The exposed strands of a β-sheet pose a mixed chemical problem for a binder. Their aromatic side chains offer surface to bury, while their polar side chains and backbone groups need new partners for any water they give up. Here the strands belonged to a bacterial pyrimidine/purine nucleoside phosphorylase, and the binder was a helical minibinder of 85 residues. All structures and binding effects described were computed, and none was measured.

Target sequence: MSFSVNHYFDNKVTSIAFESAQGPCTSGVMSPGEYTFGTTQHELMKVVEGELVVKLPNSDEWTSYPAGTEFEVEANVSFDVKVSVATAYLCFYS

Starting binder: SLEAFLRELERIYDFLQSIELEDSREAIFAIRDLRNKVLDIRQVVLEAMRSGDERKYIDKILRMLRKLYRNLRKLERRYGVSFNQ

The predicted pose of the binder on its target:
Amino acid sequence: MSFSVNHYFDNKVTSIAFESAQGPCTSGVMSPGEYTFGTTQHELMKVVEGELVVKLPNSDEWTSYPAGTEFEVEANVSFDVKVSVATAYLCFYS
Amino acid sequence: SLEAFLRELERIYDFLQSIELEDSREAIFAIRDLRNKVLDIRQVVLEAMRSGDERKYIDKILRMLRKLYRNLRKLERRYGVSFNQ
């Protein structure tokens, strides 16, 4: 079995897709930078190591999500992320 | 022009958002990947505009667009959808 690996933003973001016991999932790392991501499904983002500062489409505020925290994003929207330190995450799709 | 690149990226993004392949998890992930690649290129185009030096970025943008179109054609073939309307 080989994993689907995707790179974005000059290889500053790398994502690996797999099927977990909890359903379809990606695991990845974001280097310091600012990014915009689009969704096709509802996403549960779990921050494992580091910090994501996130602006969700239904908010005018940037919110910090350090390691051990999580947030959700609706299907078919986009959201903005600021990363100040290399950050690892898990994302579950439903 | 840089504006033309933005308009084309928006057309591609809108097409990808319009695709209704909800029964195929592989298709959903493939579409998500391409939408994020569109946003990746968009960020390069916006940087080019902010820099005021289009010539510095044009070859990179074109290379990224060629890769995007190759992947878009793969999506079209695999799932029976069509972009150029």

The binder met the target mainly through helix 2, where every replacement fell, with support from Q17 in helix 1 and K60 in helix 3. Each round was compared with the parent sequence, meaning the best design up to that point.

Round 1 tested Q43L, and the bottom line was far poorer predicted binding. Binder Q43 had rested against target F9 and hydrogen-bonded to the backbone of target E34. Leucine cannot make that bond, but the variant had no reliable pose, so the cause remained uncertain.

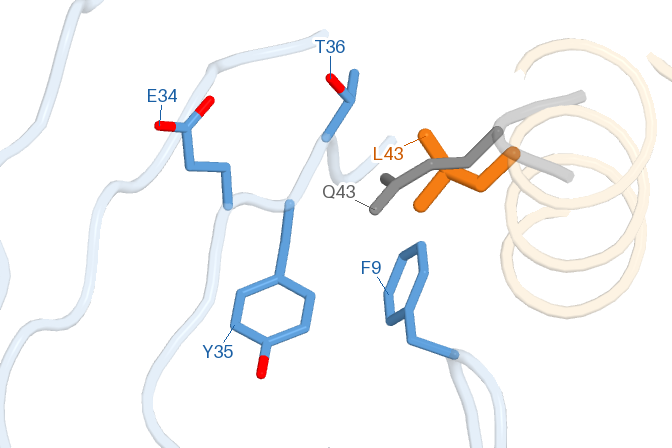
Q43L near target F9, E34, Y35 and T36, with the old side chain gray, the new one orange and target residues blue. The close-ups each come from a single predicted structure, whose polar contacts are dashed; the description keeps to bonds found in a majority of the models.

In round 2, the model suggested that N36Y left affinity far lower. The binder's asparagine had touched target Y8 and hydrogen-bonded to the backbone of target G38. The variant could not be placed with confidence, perhaps because a ring was too bulky so close to the strand.

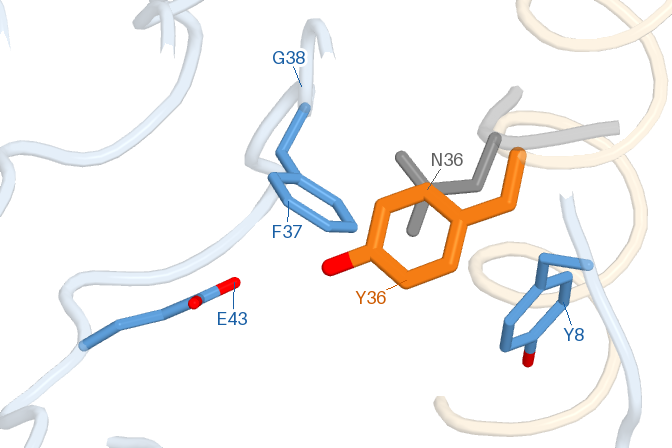
N36Y near target Y8, F37, G38 and E43.

The round 3 variant, carrying R32F and D40Y, was predicted to bind far less tightly. Binder R32 had formed a salt bridge with target E43 and a hydrogen bond with target Y93. Binder D40 had lain against target Y8 and F9, bonding to the latter's backbone. No dependable pose emerged, and this round could not apportion the loss.

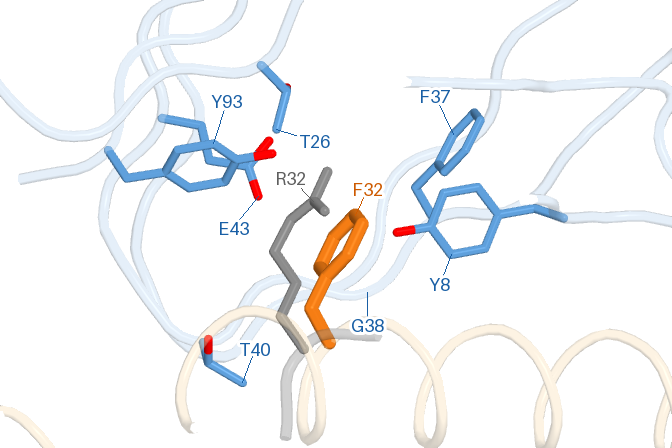
R32F near target Y8, T40, E43 and Y93.

After I31Q and L39W in round 4, predicted affinity was higher. Binder Q31 settled against target T40, which isoleucine had only grazed. Binder L39 had contacted target T36 and F37, whereas tryptophan contacted T36 and S78. Elsewhere, binder D23 gained a hydrogen bond to target Q41. Neither replacement could be credited alone, and both entered the parent sequence.

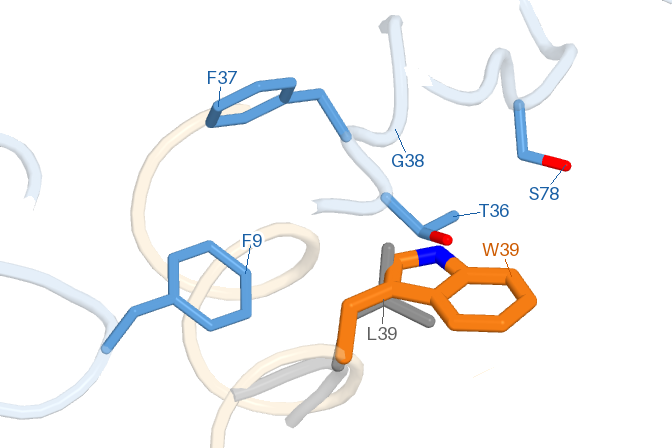
L39W near target T36, F37 and S78.

Round 5 flagged D40M for a large predicted loss of affinity. No trustworthy pose was found. Methionine lacks the carboxylate with which the binder's aspartate had bonded to the backbone of target F9, a plausible reason for the loss.

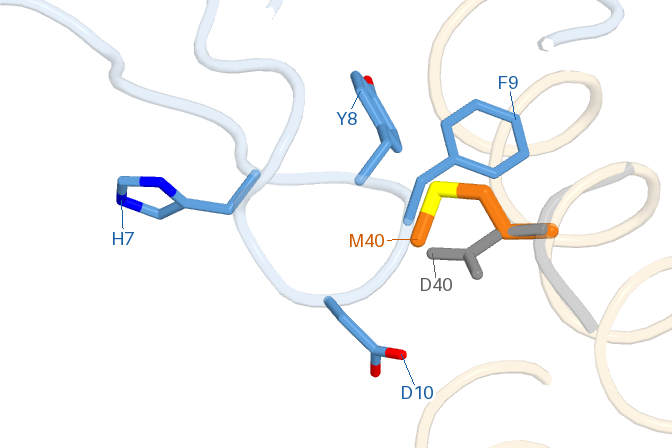
D40M laid onto the earlier design's pose, near target H7, Y8, F9 and D10.

For D40H in round 6, the result was far poorer computed binding. Again the pose was unresolved. Histidine can form hydrogen bonds, so polarity alone apparently could not substitute for aspartate's shape and charge.

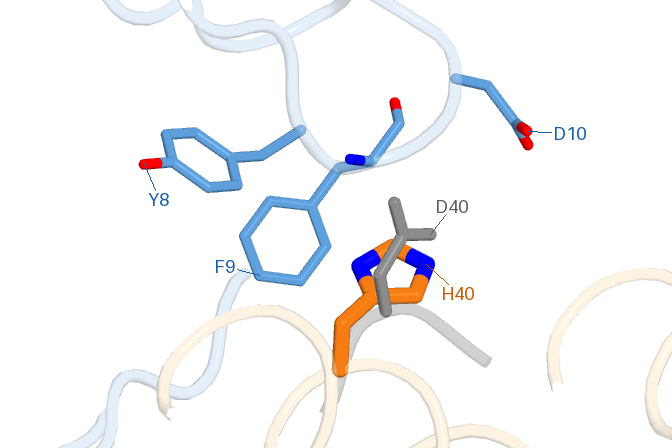
D40H near target Y8, F9 and D10.

In round 7, the model put affinity far higher with R35V. Binder R35 had stretched across target G38, T39 and T40, hydrogen-bonding to the target's T39 backbone, T40 and N76. Valine touched only target G38, but binder Q17 gained hydrogen bonds to target N76 and the T39 backbone. The long arginine may have occupied partners better served by Q17. V35 joined the parent sequence.

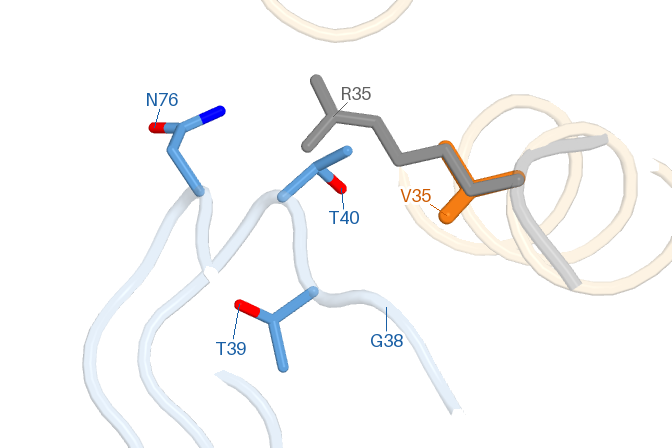
R35V near target G38, T39, T40 and N76.

The round 8 variant, with D33V and Q43D, was expected to bind about as tightly as the parent sequence. Binder position 33 traded its hydrogen bond and packing with target Y8 for contact with target N6, while position 43 stayed against target F9. A new bond from binder K37 to the backbone of target H7 may have compensated. Neither replacement was kept.

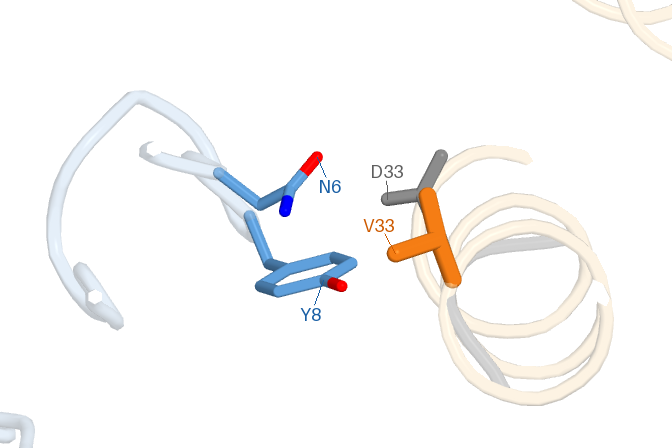
D33V near target N6 and Y8.

After Q43F in round 9, modelled affinity was about the same. The ring retained glutamine's contact with target F9 and also reached target Y35 and T36. The wider contact brought no evident benefit, and binder Q43 stayed.

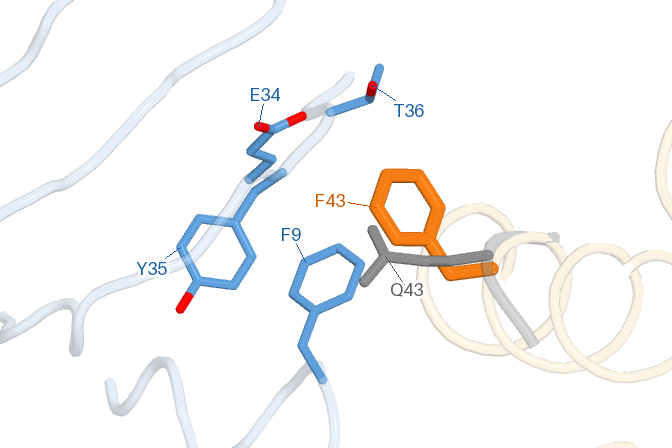
Q43F near target F9, E34, Y35 and T36.

Round 10 marked D40Y, now alone, as a large predicted loss. Tyrosine lay against target F9 and D10 but lacked aspartate's bond to the F9 backbone, and binder K37 lost contact with target Y8. This replacement might therefore have sufficed to cause the loss in round 3.

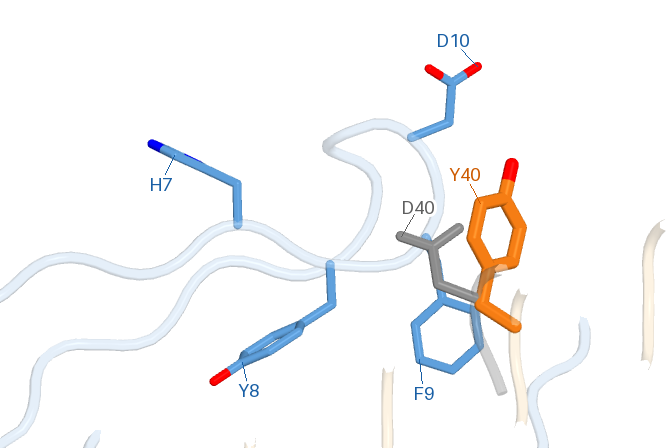
D40Y near target H7, Y8, F9 and D10.

The verdict on K37N with D40F in round 11 was far poorer predicted binding. Phenylalanine likewise met target F9 and D10 without the backbone bond, and binder N37 scarcely reached target Y8. The loss fitted the other results at position 40, although the two replacements were not separated.

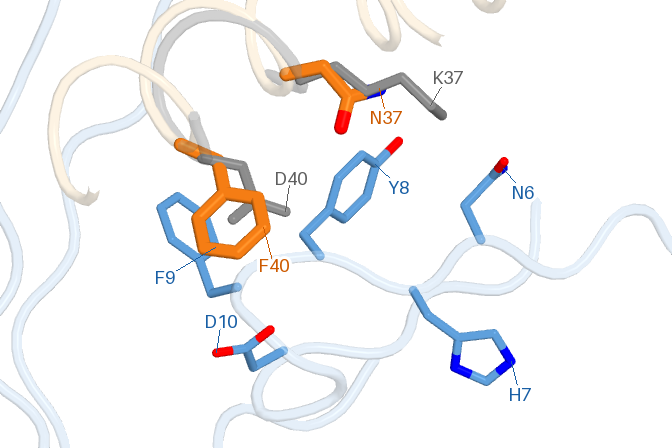
D40F and K37N near target N6, H7, Y8, F9 and D10.

In round 12, the model suggested that W39L raised affinity. The restored leucine gave up target S78 but kept target T36 and F37. Binder V35 gained contact with target T40, binder N36 reached target F37, and binder Q43 regained its bond to the backbone of target E34. The smaller side chain probably let the helix seat more closely. L39 was carried forward with Q31 and V35.

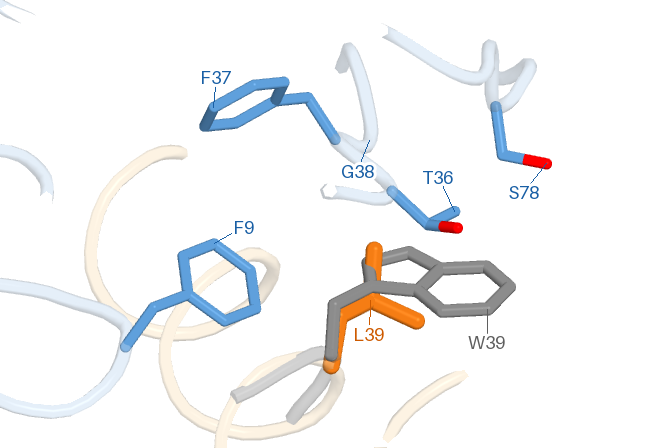
W39L near target T36, F37 and S78.

With R25Y and R32I in round 13, the complex was computed to be about as tight as before. The binder's arginines had formed salt bridges with target E19 and E43, respectively. Tyrosine instead lay along target E19, G23 and P24, and isoleucine touched target T39. New packing may have offset the lost charge pairs, and the parent sequence stood.

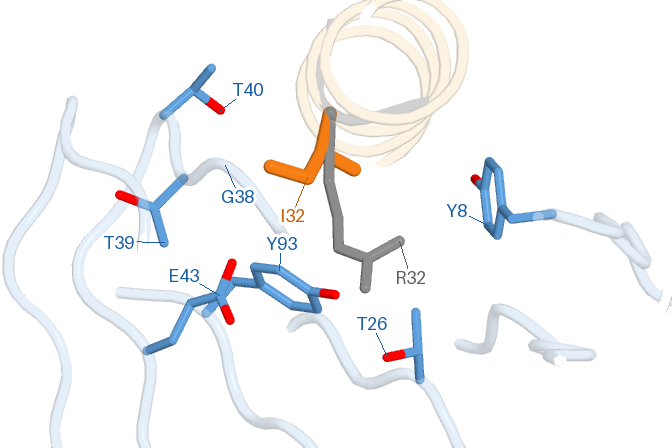
R32I near target T39, T40, E43 and Y93.

After K37L in round 14, expected affinity was lower. The binder's lysine had leaned on target Y8, which leucine hardly touched, and binder D33, V35 and N36 each lost some packing. Asparagine had also fallen short of that ring, suggesting that lysine's reach mattered.

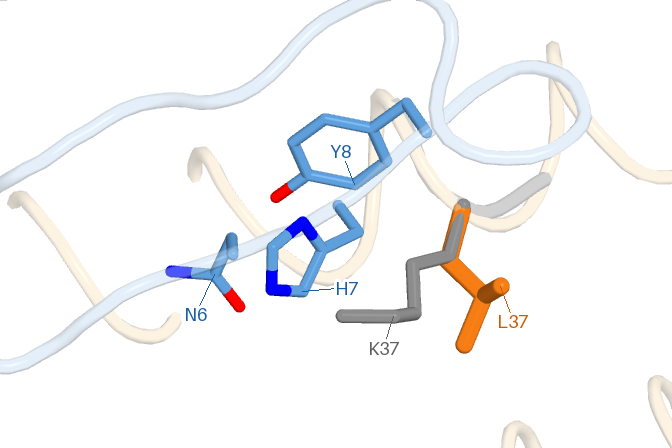
K37L near target N6, H7 and Y8.

Round 15 flagged D33I as roughly neutral for predicted affinity. Like valine, isoleucine exchanged target Y8 for target N6, while binder K37 gained a bond to the backbone of target H7. The exchange appeared even, and D33 was retained.

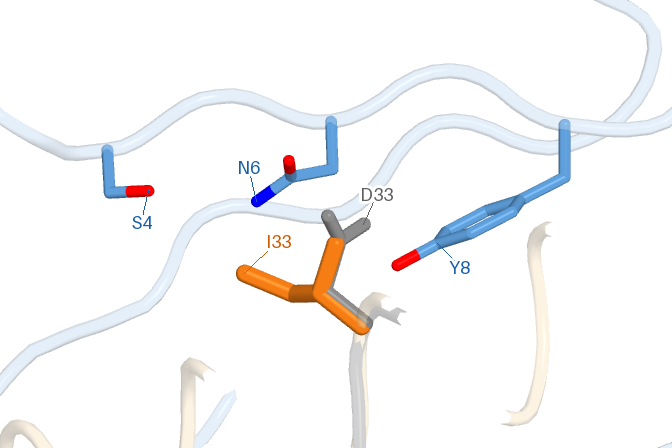
D33I near target S4, N6 and Y8.

The outcome for V35H in round 16 was far poorer modelled binding. Histidine replaced valine's packing against target G38 and T40 with a hydrogen bond to T40, and binder Q17 lost its bonds to target T39 and N76. As with arginine, a larger polar residue seemed to gain its own bonding at Q17's expense.

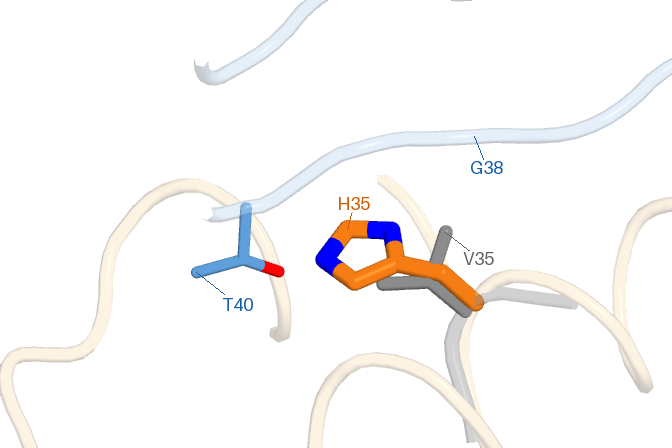
V35H near target G38 and T40.

In round 17, the model indicated that Q31S left affinity about where it was. Serine kept glutamine's contact with target T40 and added a hydrogen bond to it, while binder Q17 lost its bonds to target N76. These effects may have cancelled, and Q31 remained.

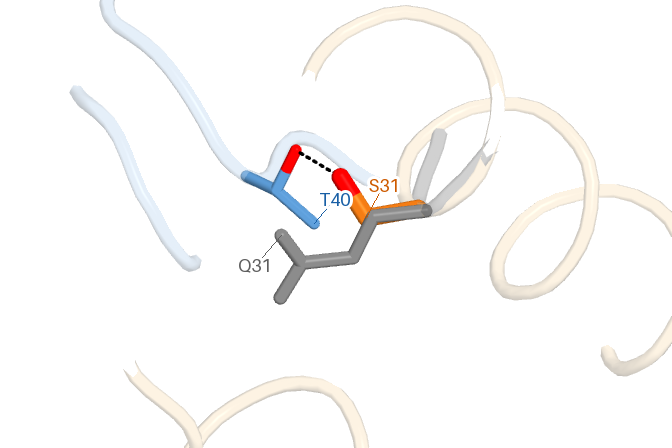
Q31S near target T40.

The R32P variant of round 18 was predicted to bind about as tightly as the parent sequence. Proline gave up the salt bridge to target E43 and the hydrogen bond to target Y93, only brushing target T40 and Y93. Proline also tends to disturb helices, and the contacts did not explain this tolerance. It was not adopted.

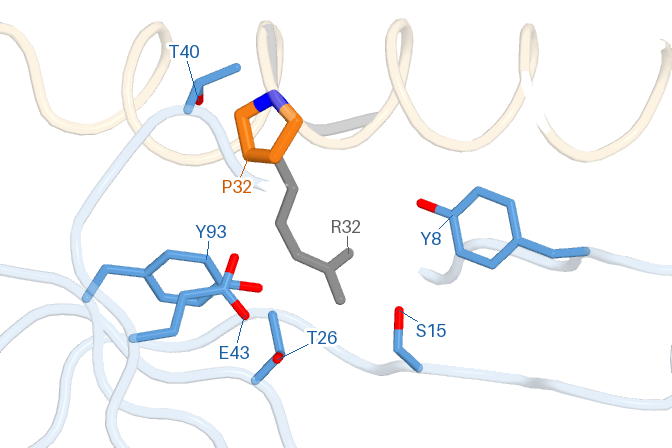
R32P near target T40, E43 and Y93.

After R32Q in round 19, computed affinity was essentially unchanged. Glutamine stayed against target Y93 and bonded to the backbone of target G38. The salt bridges from binder positions 32 and 25 both disappeared, again suggesting that they contributed little. The parent sequence was kept.

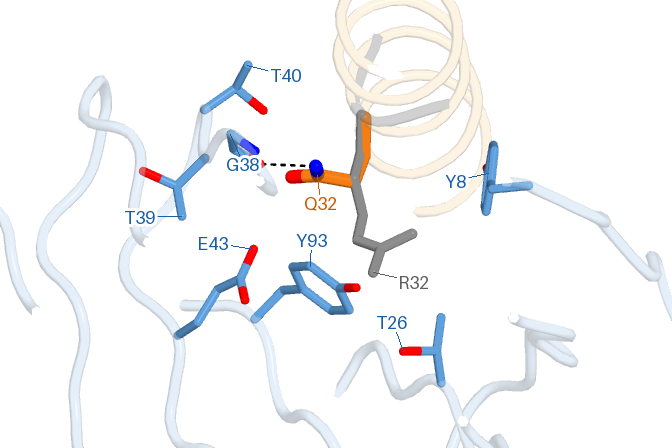
R32Q near target G38, E43 and Y93.

The best design overall was that of round 12, which differed from the start by I31Q and R35V and was predicted to bind far more tightly.

Final binder: SLEAFLRELERIYDFLQSIELEDSREAIFAQRDLVNKVLDIRQVVLEAMRSGDERKYIDKILRMLRKLYRNLRKLERRYGVSFNQ

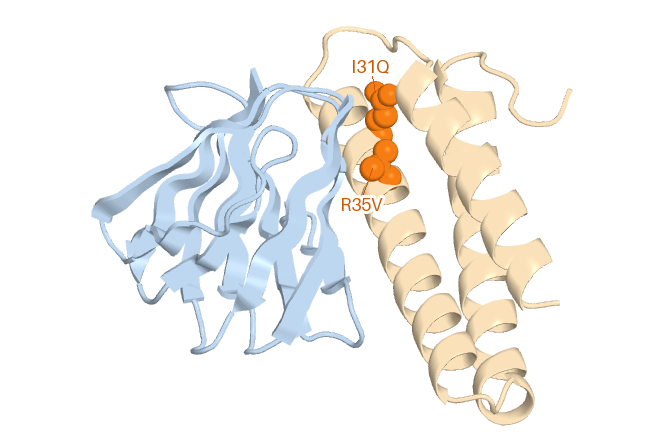
The final complex, with the target pale blue, the binder pale orange and the side chains from I31Q and R35V as orange spheres.

Taken together, the predictions favored a binder that met this target's backbone with well-fitted polar side chains. The clearest case was binder D40, bonded to the backbone of target F9: every variant with methionine, histidine, tyrosine or phenylalanine there fared far worse. Binder N36, bonded to the backbone of target G38, was strongly preferred to tyrosine. At binder position 35, compact valine was favored over arginine or histidine, apparently because it left Q17 free to engage target T39 and N76.

For packing, the predictions favored lysine at binder position 37, against target Y8, and, with V35 present, leucine over tryptophan at 39, against target T36 and F37. Glutamine was a sound choice at binder position 43, where leucine fared badly, although aspartate and phenylalanine were tolerated in a parent sequence already lacking the bond to target E34. Binder positions 25, 31, 32 and 33 accepted other side chains with little predicted change, so the salt bridges tested appeared less important than preserving D40 and N36 and avoiding bulk at position 35.